User: The target is a bacterial Lcl C-terminal domain-containing protein.

Target sequence: MEERFIVEKDKVVLDKQTGLMWQRGASTDRIVWKDGFEYIQKLNADNFGGYIDWRYPTKEELASLIVPDENRISGLYIDPVFEKQRNCWSSTQCEGHGHQACYADFYYGDMYVVEENYANFFVRAVRTGNGD

Starting antibody Fv, with heavy (HC) and light (LC) chains each numbered sequentially: VH: EVQLVQSGAEVKKPGSSVKVSCKASGGTFSKYVISWVRQAPGQGLEWMGVIILIFGTINYAQKFQGRVTITADESTSTAYMELSSLRSEDTAVYYCARNGEYSYNILSFYYWGQGTLVTVSS VL: NFMLTQPHSVSESPGKTVTISCTRSSGSKKRPNFQWYQQRPGSAPTTVIYDDGERPSGVPDRFSGSIDSSSNSASLTISGLKTEDEADYYCQSSDLKLYTAVFGGGTKLTVL

In silico complex, binder last:
């Protein structure tokens, strides 16, 4: 059975199931939701992993990294090929009372919503793989 | 310092309503998640509902839906729980509780008020 | 909607270790969340464990909490039991998508 995740140069992960490519890590610090857009701009300006088309993932893209079973060593619901950031922002907002944004919690293995200025989480960038 | 200070004990007749207050201090009130929990004599803790001020959301336990109203006044940093159509089985100590600033679980009852005894008797 | 089941009572001698279980009636394979509260007679509850295993300031390290995701359960462990630990203990869990919370029925701890 072929591996789902292929690591490139210790920095980038190809997900063969979705065709998406991800940072293996994330932002250095936890940041407020709106600062994630500046993080993505910096990542592209730095040609991270040799690419310039990184994006802030949608909740659906980020949810695709959540696996059914926790890893027995890390205790996280993400493949251990990824660095162990527990909480990651998505770019997806929900309108309503206040400004709410969606995030992943890999310790609980699900997607949640919080007011965007309430919390600081990591950002793990995504791009669409081209088959290059 | 964090404190949750509740209003005093009340004696009510069946069919009436009670409104319990919970004044919160020691932080930014608009970020609080405040739940109401009751305990009948000799019984366990029972969650009644929550106001999630940061989201502007109110949610009630199904058992109390239609009888409980939870509100808040940001200018006085006070939450309220009103229970209507009181019955003798509503005799209980009513607590407010709120989330902790270090917890990722917003429905974690890190801080507790002192409790308010409500007695429903004819 | 789910229920939390605790033993009605447990007892143990001073200096020994006791474990109080809490089992969630239903749920996915995903890790449940659990909190633990201590209540002495005539007093409001106080938090002894939050976020599954974290202790508030002032709670001694002889109190510990753990989660077993495979059995959908949590345990509160109290080592070096003292007579002052005699109290009711409640587990609590929440559904953070529906914004609901549930308490277990409580466990009376007797220290003999």
């Amino acid at each position: 059975m072929e591996e789902r995740f292929i690591v490139e140069k210790d920095k980038v992960v190809l997900d063969k199931q979705t065709g998406l490519m991800w940072q293996r890590g994330a932002s250095t610090d936890r940041i407020v939701w709106k600062d994630g857009f500046e993080y993505i701009q910096k990542l592209n300006a730095d040609n991270f992993g040799g690419y310039i088309d990184w994006r802030y993932p949608t909740k659906e893209e980020l949810a695709s990294l959540i696996v059914p079973d926790e890893n027995r060593i890390s205790g996280l619901y993400i493949d251990p090929v990824f660095e162990k950031q527990r909480n990651c922002w998505s770019s997806t907002q929900c309108e309503g009372h206040g400004h709410q944004a969606c995030y992943a919690d890999f310790y609980y293995g699900d997607m949640y919503v919080v007011e965007e200025n309430y919390a600081n989480f990591f950002v793990r960038a995504v791009r669409t793989g081209n088959g290059d | 310092e964090v404190q949750l200070v509740q209003s005093g004990a009340e004696v009510k007749k069946p069919g009436s309503s009670v409104k319990v207050s919970c004044k919160a201090s020691g932080g930014t009130f608009s970020k609080y998640v405040i739940s109401w929990v009751r305990q009948a004599p000799g019984q366990g803790l029972e969650w009644m509902g929550v106001i999630i001020l940061i989201f502007g959301t109110i949610n009630y336990a199904q058992k109390f839906q239609g009888r409980v109203t939870i509100t808040a006044d940001e200018s006085t940093s006070t939450a309220y729980m009103e229970l209507s159509s009181l019955r003798s089985e509503d005799t209980a100590v009513y607590y407010c509780a709120r989330n902790g600033e270090y917890s990722y679980n917003i429905l974690s009852f890190y801080y507790w008020g002192q409790g308010t005894l409500v007695t429903v008797s004819s | 909607n789910f229920m939390l089941t605790q033993p009605h009572s447990v007892s143990e001698s001073p200096g020994k270790t006791v474990t109080i279980s809490c089992t969630r009636s239903s749920g996915s394979k995903k890790r449940p969340n659990f909190q633990w509260y201590q209540q002495r007679p005539g007093s409001a509850p106080t938090t002894v464990i939050y976020d599954d295993g974290e202790r508030p300031s002032g709670v001694p390290d002889r109190f510990s909490g753990s989660i077993d995701s495979s059995s959908n359960s949590a345990s509160l462990t109290i080592s070096g039991l003292k007579t002052e630990d005699e109290a009711d203990y409640y587990c609590q869990s929440s559904d953070l998508k529906l914004y609901t919370a549930v308490f277990g029925g409580g466990t009376k701890l007797t220290v003999l």

Advisor: All structures and binding effects here are computed rather than measured, so they may be mistaken.

User: Could LC K30Y cost the binder some of its grip?

Advisor: Yes, the predicted grip loosens sharply. LC Lys30 hydrogen-bonds to the backbone of target Val67 and Gly109 and rests against Tyr77. With tyrosine, no reliable pose emerges, perhaps because a rigid ring cannot replace lysine's flexible, charged tip.

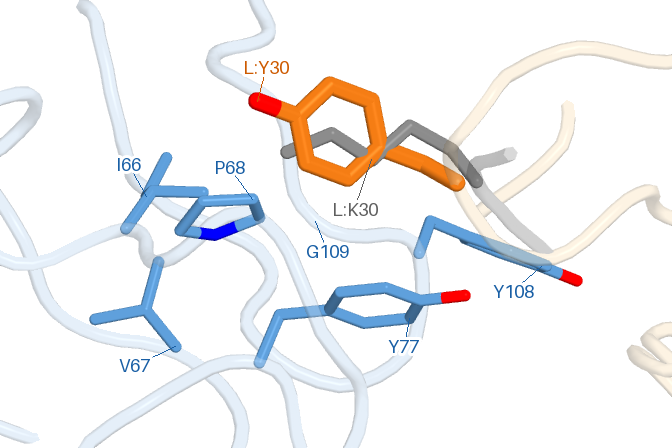
LC K30Y, with the old side chain gray, the new one orange, and target residues including Val67, Tyr77 and Gly109 blue. Each close-up shows one of several predicted models, with close polar atoms joined by dashes; the description keeps to bonds found in a majority of the models.

User: Is HC F55V with LC Y99D likely to hurt the interaction?

Advisor: Yes, it likely hurts badly. HC Phe55 lies against target Gln100, Val113 and Val114, while LC Tyr99 grazes Val113. The variant has no convincing placement. Lost aromatic surface may be responsible, but neither mutation is tested alone.

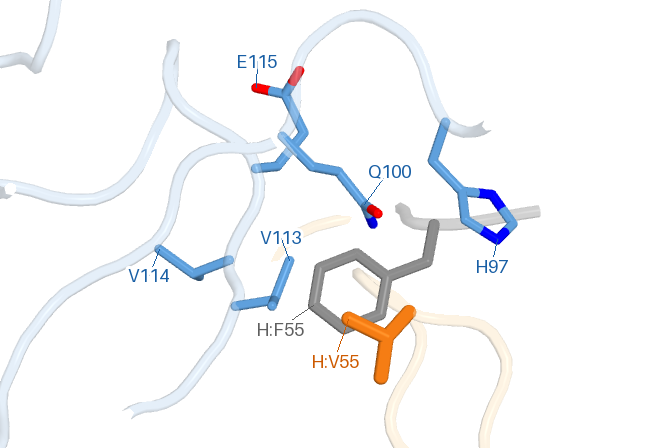
HC F55V near target Gln100, Val113 and Val114.

User: What's the likely effect of LC R31K?

Advisor: Likely no real change, so the template stays. Like arginine, lysine forms a salt bridge with target Glu70, hydrogen-bonds to the Gly75 and Tyr107 backbones, and nestles among Tyr77, Tyr107 and Tyr108. Elsewhere, HC Ile54 loses touch with target Tyr118.

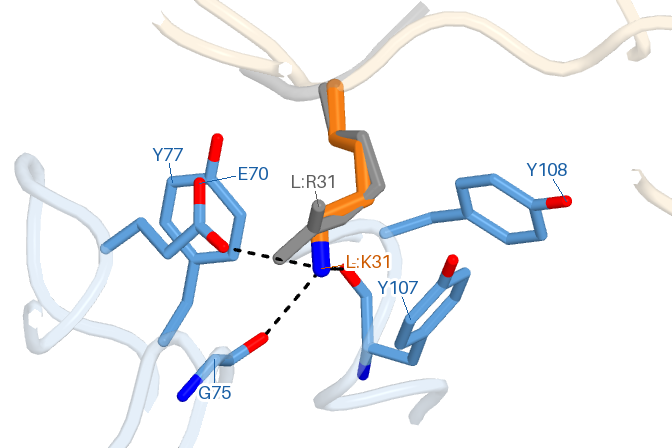
LC R31K among target Glu70, Tyr77, Tyr107 and Tyr108.

User: Does LC K97R weaken the interaction?

Advisor: Yes, the modelled interaction weakens greatly. LC Lys97 forms a salt bridge with target Asp110, whereas arginine yields no dependable pose. Since the charge is preserved, its broader tip may be the problem.

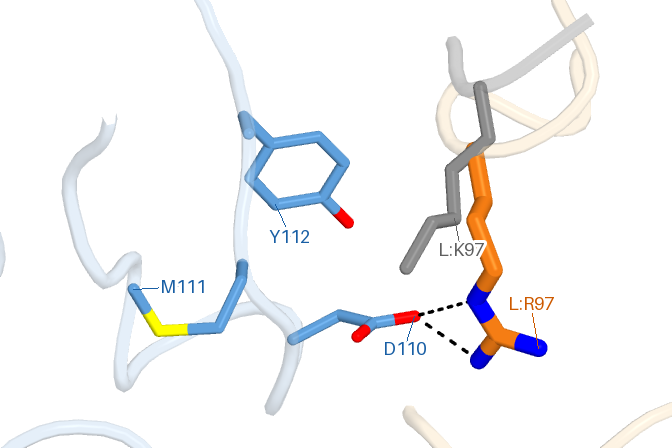
LC K97R beside target Asp110, Met111 and Tyr112.

User: Could LC K29T loosen the binder's hold?

Advisor: Yes, the predicted hold is far weaker, with no settled pose. LC Lys29 hydrogen-bonds to target Tyr77 through its own backbone, which threonine could also do, so that contact alone doesn't explain the loss.

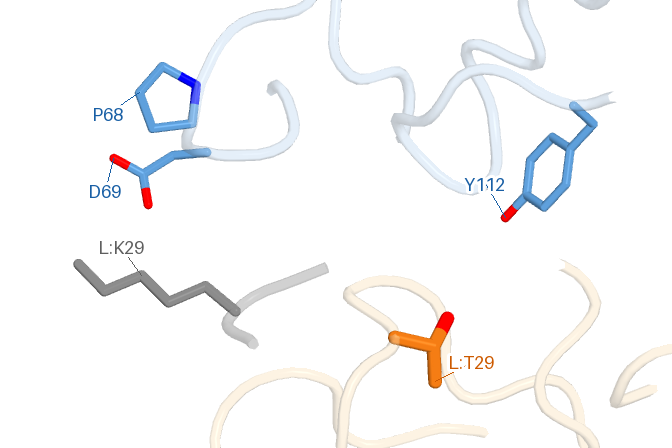
LC K29T overlaid on the template's pose, near target Pro68, Asp69 and Tyr112.

User: Is LC N33P likely to harm binding?

Advisor: Yes, severe harm is expected. LC Asn33 leans on target Tyr108, and the proline variant cannot be placed with confidence. Proline restricts the backbone and lacks an amide hydrogen, so it may distort CDR-L1.

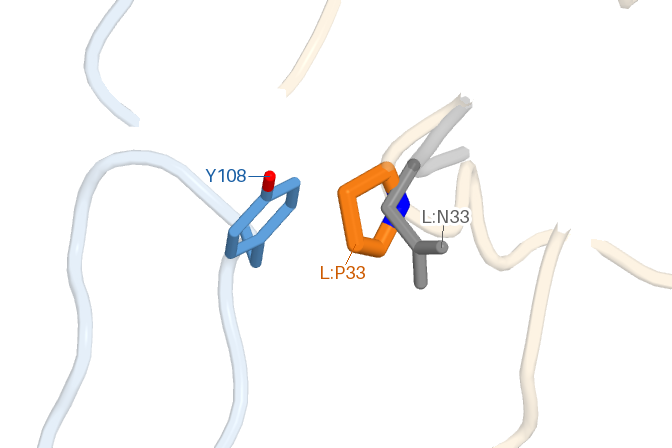
LC N33P overlaid on the template's pose, beside target Tyr108.

User: What should I expect from LC R31G with LC L96F?

Advisor: Likely a large loss in binding. Glycine removes the side chain that reaches target Glu70 and the nearby tyrosines, while phenylalanine adds bulk where LC Leu96 meets target Tyr112. No trustworthy pose remains, and either mutation could be responsible.

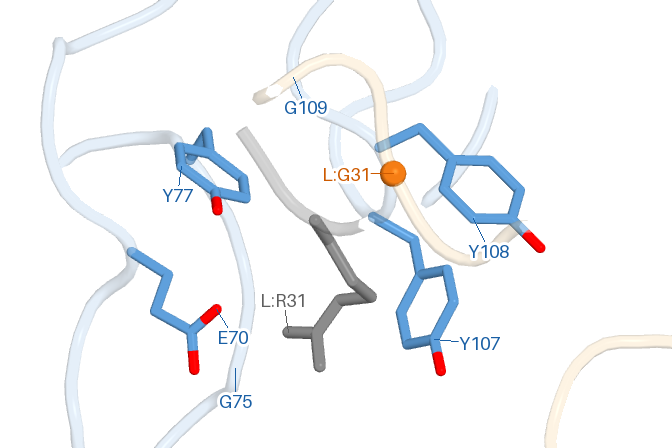
LC R31G overlaid on the template's pose, near target Glu70, Tyr77, Tyr107 and Tyr108.

User: Does HC F55Y with LC L96R weaken the interaction?

Advisor: No, the predicted interaction tightens greatly, and this becomes the template. LC Arg96 keeps leucine's contact with target Tyr112 and adds a salt bridge to Asp105 and a hydrogen bond to Tyr103, despite lying near the positive Arg86. HC Tyr55 stays against target Gln100, leaves Val113 and Val114, and hydrogen-bonds through its backbone to His97. Arginine plausibly suits this mixed aromatic and acidic patch, though the round cannot separate the mutations.

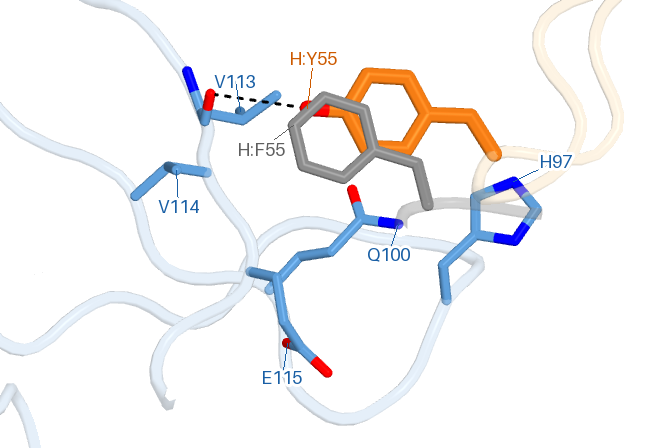
HC F55Y near target His97, Gln100, Val113 and Val114.

User: Could LC P32G cost the binder some grip?

Advisor: Yes, the computed grip loosens sharply. Either residue only brushes target Tyr108, but LC Lys30 loses its contacts with target Val67, Tyr77 and Gly109. Hydrogen bonds gained elsewhere don't compensate. Proline probably braces the loop in a way flexible glycine cannot.

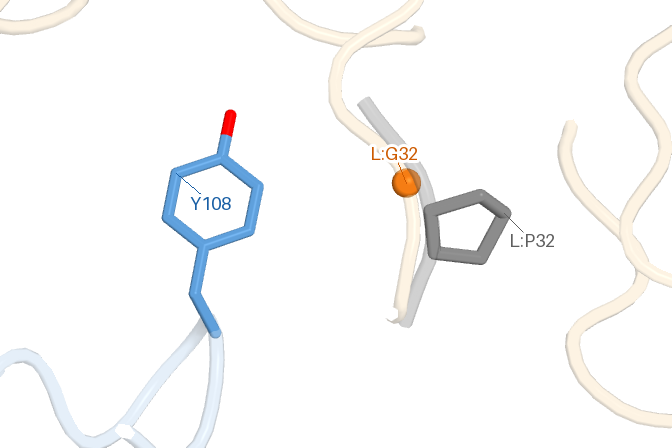
LC P32G beside target Tyr108.

User: Is HC S103D with LC N33D likely to hurt?

Advisor: No, it should help, and both enter the template. HC residue 103 has no consistent target contact before or after, and LC Asp33 rests on target Tyr108 as asparagine does. Nearby, LC Asp51 gains a salt bridge with target Arg86 and takes over from LC Asp52 in hydrogen-bonding to target Tyr108. LC Lys30 trades its bond to target Val67 for packing against Pro68. The benefit looks indirect and could stem from either mutation.

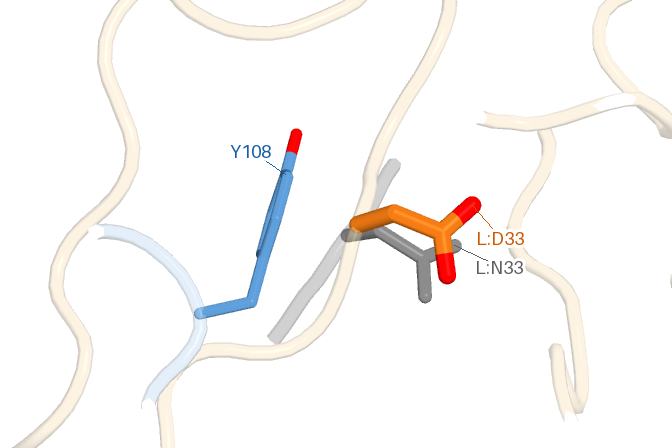
LC N33D against target Tyr108.

User: What's the likely effect of HC D103G with LC R96L?

Advisor: Likely a steep drop in binding. Leucine still touches target Tyr112 but gives up arginine's salt bridge to Asp105 and contact with Tyr108. LC Asp51 and Asp52 also lose their salt bridges to target Arg86. HC residue 103 still has no stable contact, which suggests, without proving, that losing arginine matters more.

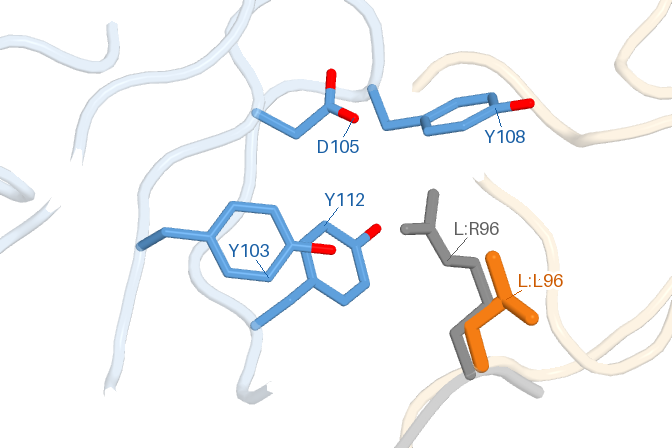
LC R96L near target Asp105, Tyr108 and Tyr112.

User: Does LC K29N with LC D51G weaken binding?

Advisor: Yes, predicted binding weakens. LC residue 29 only skims the target either way. Glycine, however, removes LC Asp51's salt bridge to target Arg86 and hydrogen bond to Tyr108. That seems the likelier cause, although it isn't isolated.

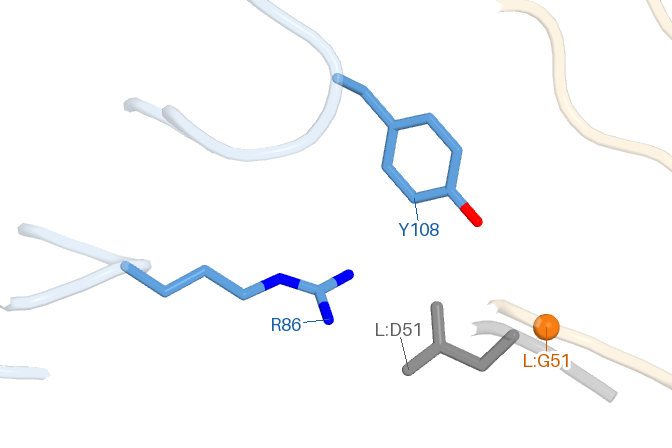
LC D51G beside target Arg86 and Tyr108.

User: Could LC R31K cost the current template some grip?

Advisor: Yes, this time the modelled grip loosens greatly. Lysine again keeps arginine's contacts, but LC Lys30 parts from target Pro68 and LC Asp51 loses its bridge to target Arg86, while LC Asp52 regains a bond to target Tyr108. Tolerance for this swap apparently depends on the surrounding loops.

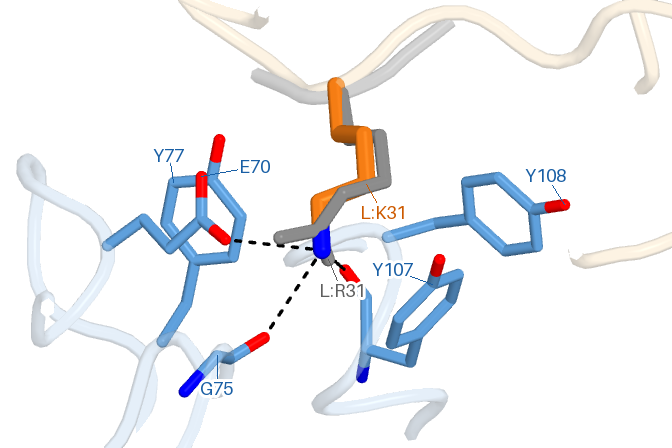
LC R31K with target Glu70, Gly75, Tyr77, Tyr107 and Tyr108.

User: Is HC N99D with LC R96L likely to hurt the interaction?

Advisor: Yes, it likely does major damage, leaving no credible pose. HC Asn99 has no lasting target contact in this template, whereas LC Arg96 engages target Asp105, Tyr108 and Tyr112. Removing arginine again accompanies a large loss, though the new aspartate may contribute.

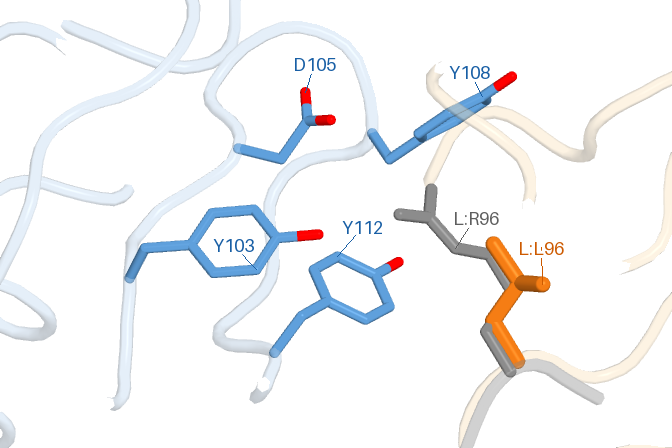
LC R96L among target Tyr103, Asp105, Tyr108 and Tyr112.

User: What is LC E54K likely to do?

Advisor: It likely improves binding, and it joins the template. Glutamate makes no persistent contact, and lysine sits near target Arg86, where like charges should repel. The contacts don't explain this gain.

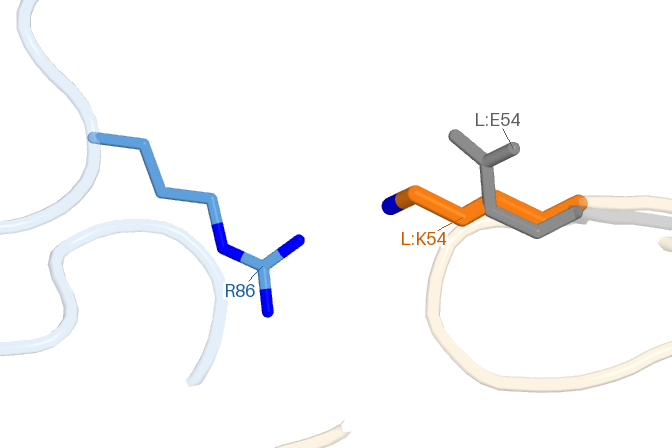
LC E54K near target Arg86.

User: Does HC Y55L with LC K54Q weaken the interaction?

Advisor: No, the predicted interaction is essentially unaffected, and the template stays. Leucine still meets target Gln100 but loses tyrosine's packing against Glu115 and hydrogen bond to its backbone. Glutamine removes the positive charge near target Arg86. These effects may cancel, or both may be small.

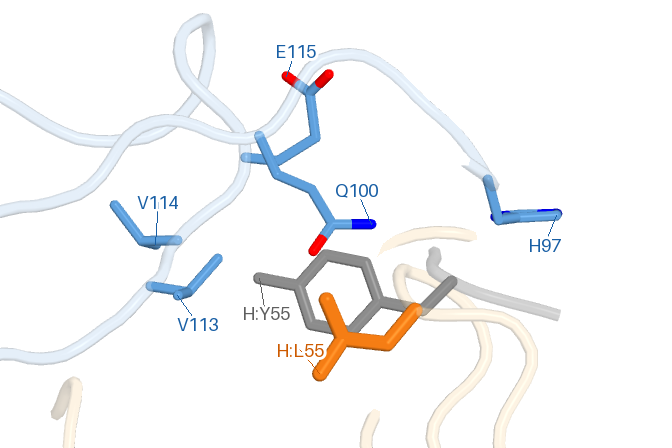
HC Y55L near target Gln100 and Glu115.

User: Which design comes out best, and what does this target want?

Advisor: The best carries HC F55Y and S103D with LC N33D, E54K and L96R. It has a confidently modelled interface and is predicted to bind far better than the start.

Its sequence: VH: EVQLVQSGAEVKKPGSSVKVSCKASGGTFSKYVISWVRQAPGQGLEWMGVIILIYGTINYAQKFQGRVTITADESTSTAYMELSSLRSEDTAVYYCARNGEYDYNILSFYYWGQGTLVTVSS VL: NFMLTQPHSVSESPGKTVTISCTRSSGSKKRPDFQWYQQRPGSAPTTVIYDDGKRPSGVPDRFSGSIDSSSNSASLTISGLKTEDEADYYCQSSDRKLYTAVFGGGTKLTVL

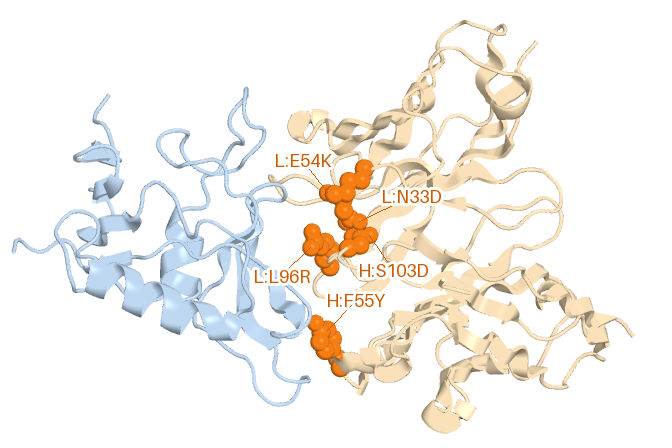
The whole final complex, with the target pale blue, the binder pale orange, and side chains that differ from the start as orange spheres.

The predictions favor long, positive LC side chains that combine polar contacts with packing against tyrosines. LC Arg31 reaches target Glu70 amid Tyr77, Tyr107 and Tyr108, LC Lys30 lies along target Pro68, Tyr77 and Gly109, and LC Lys97 pairs with target Asp110. LC Arg96 covers target Tyr108 and Tyr112, though its bridge to Asp105 is absent from the final model.

They also favor aspartates at LC 51 and 52 facing target Arg86, proline at LC 32, and lysine over glutamate at LC 54. HC Ile54 and Tyr55 supply packing around target Gln100 and Glu115, with leucine possibly tolerable at HC 55, while HC Tyr104 lays its ring against target Tyr118, Ala119 and Phe121.

The predictions argue against LC K29T, K30Y, P32G and N33P, all in CDR-L1, and against combinations that remove LC Arg96 or Asp51. Even exchanging lysine and arginine can be costly, and a swap tolerated in one template needs checking again in the next.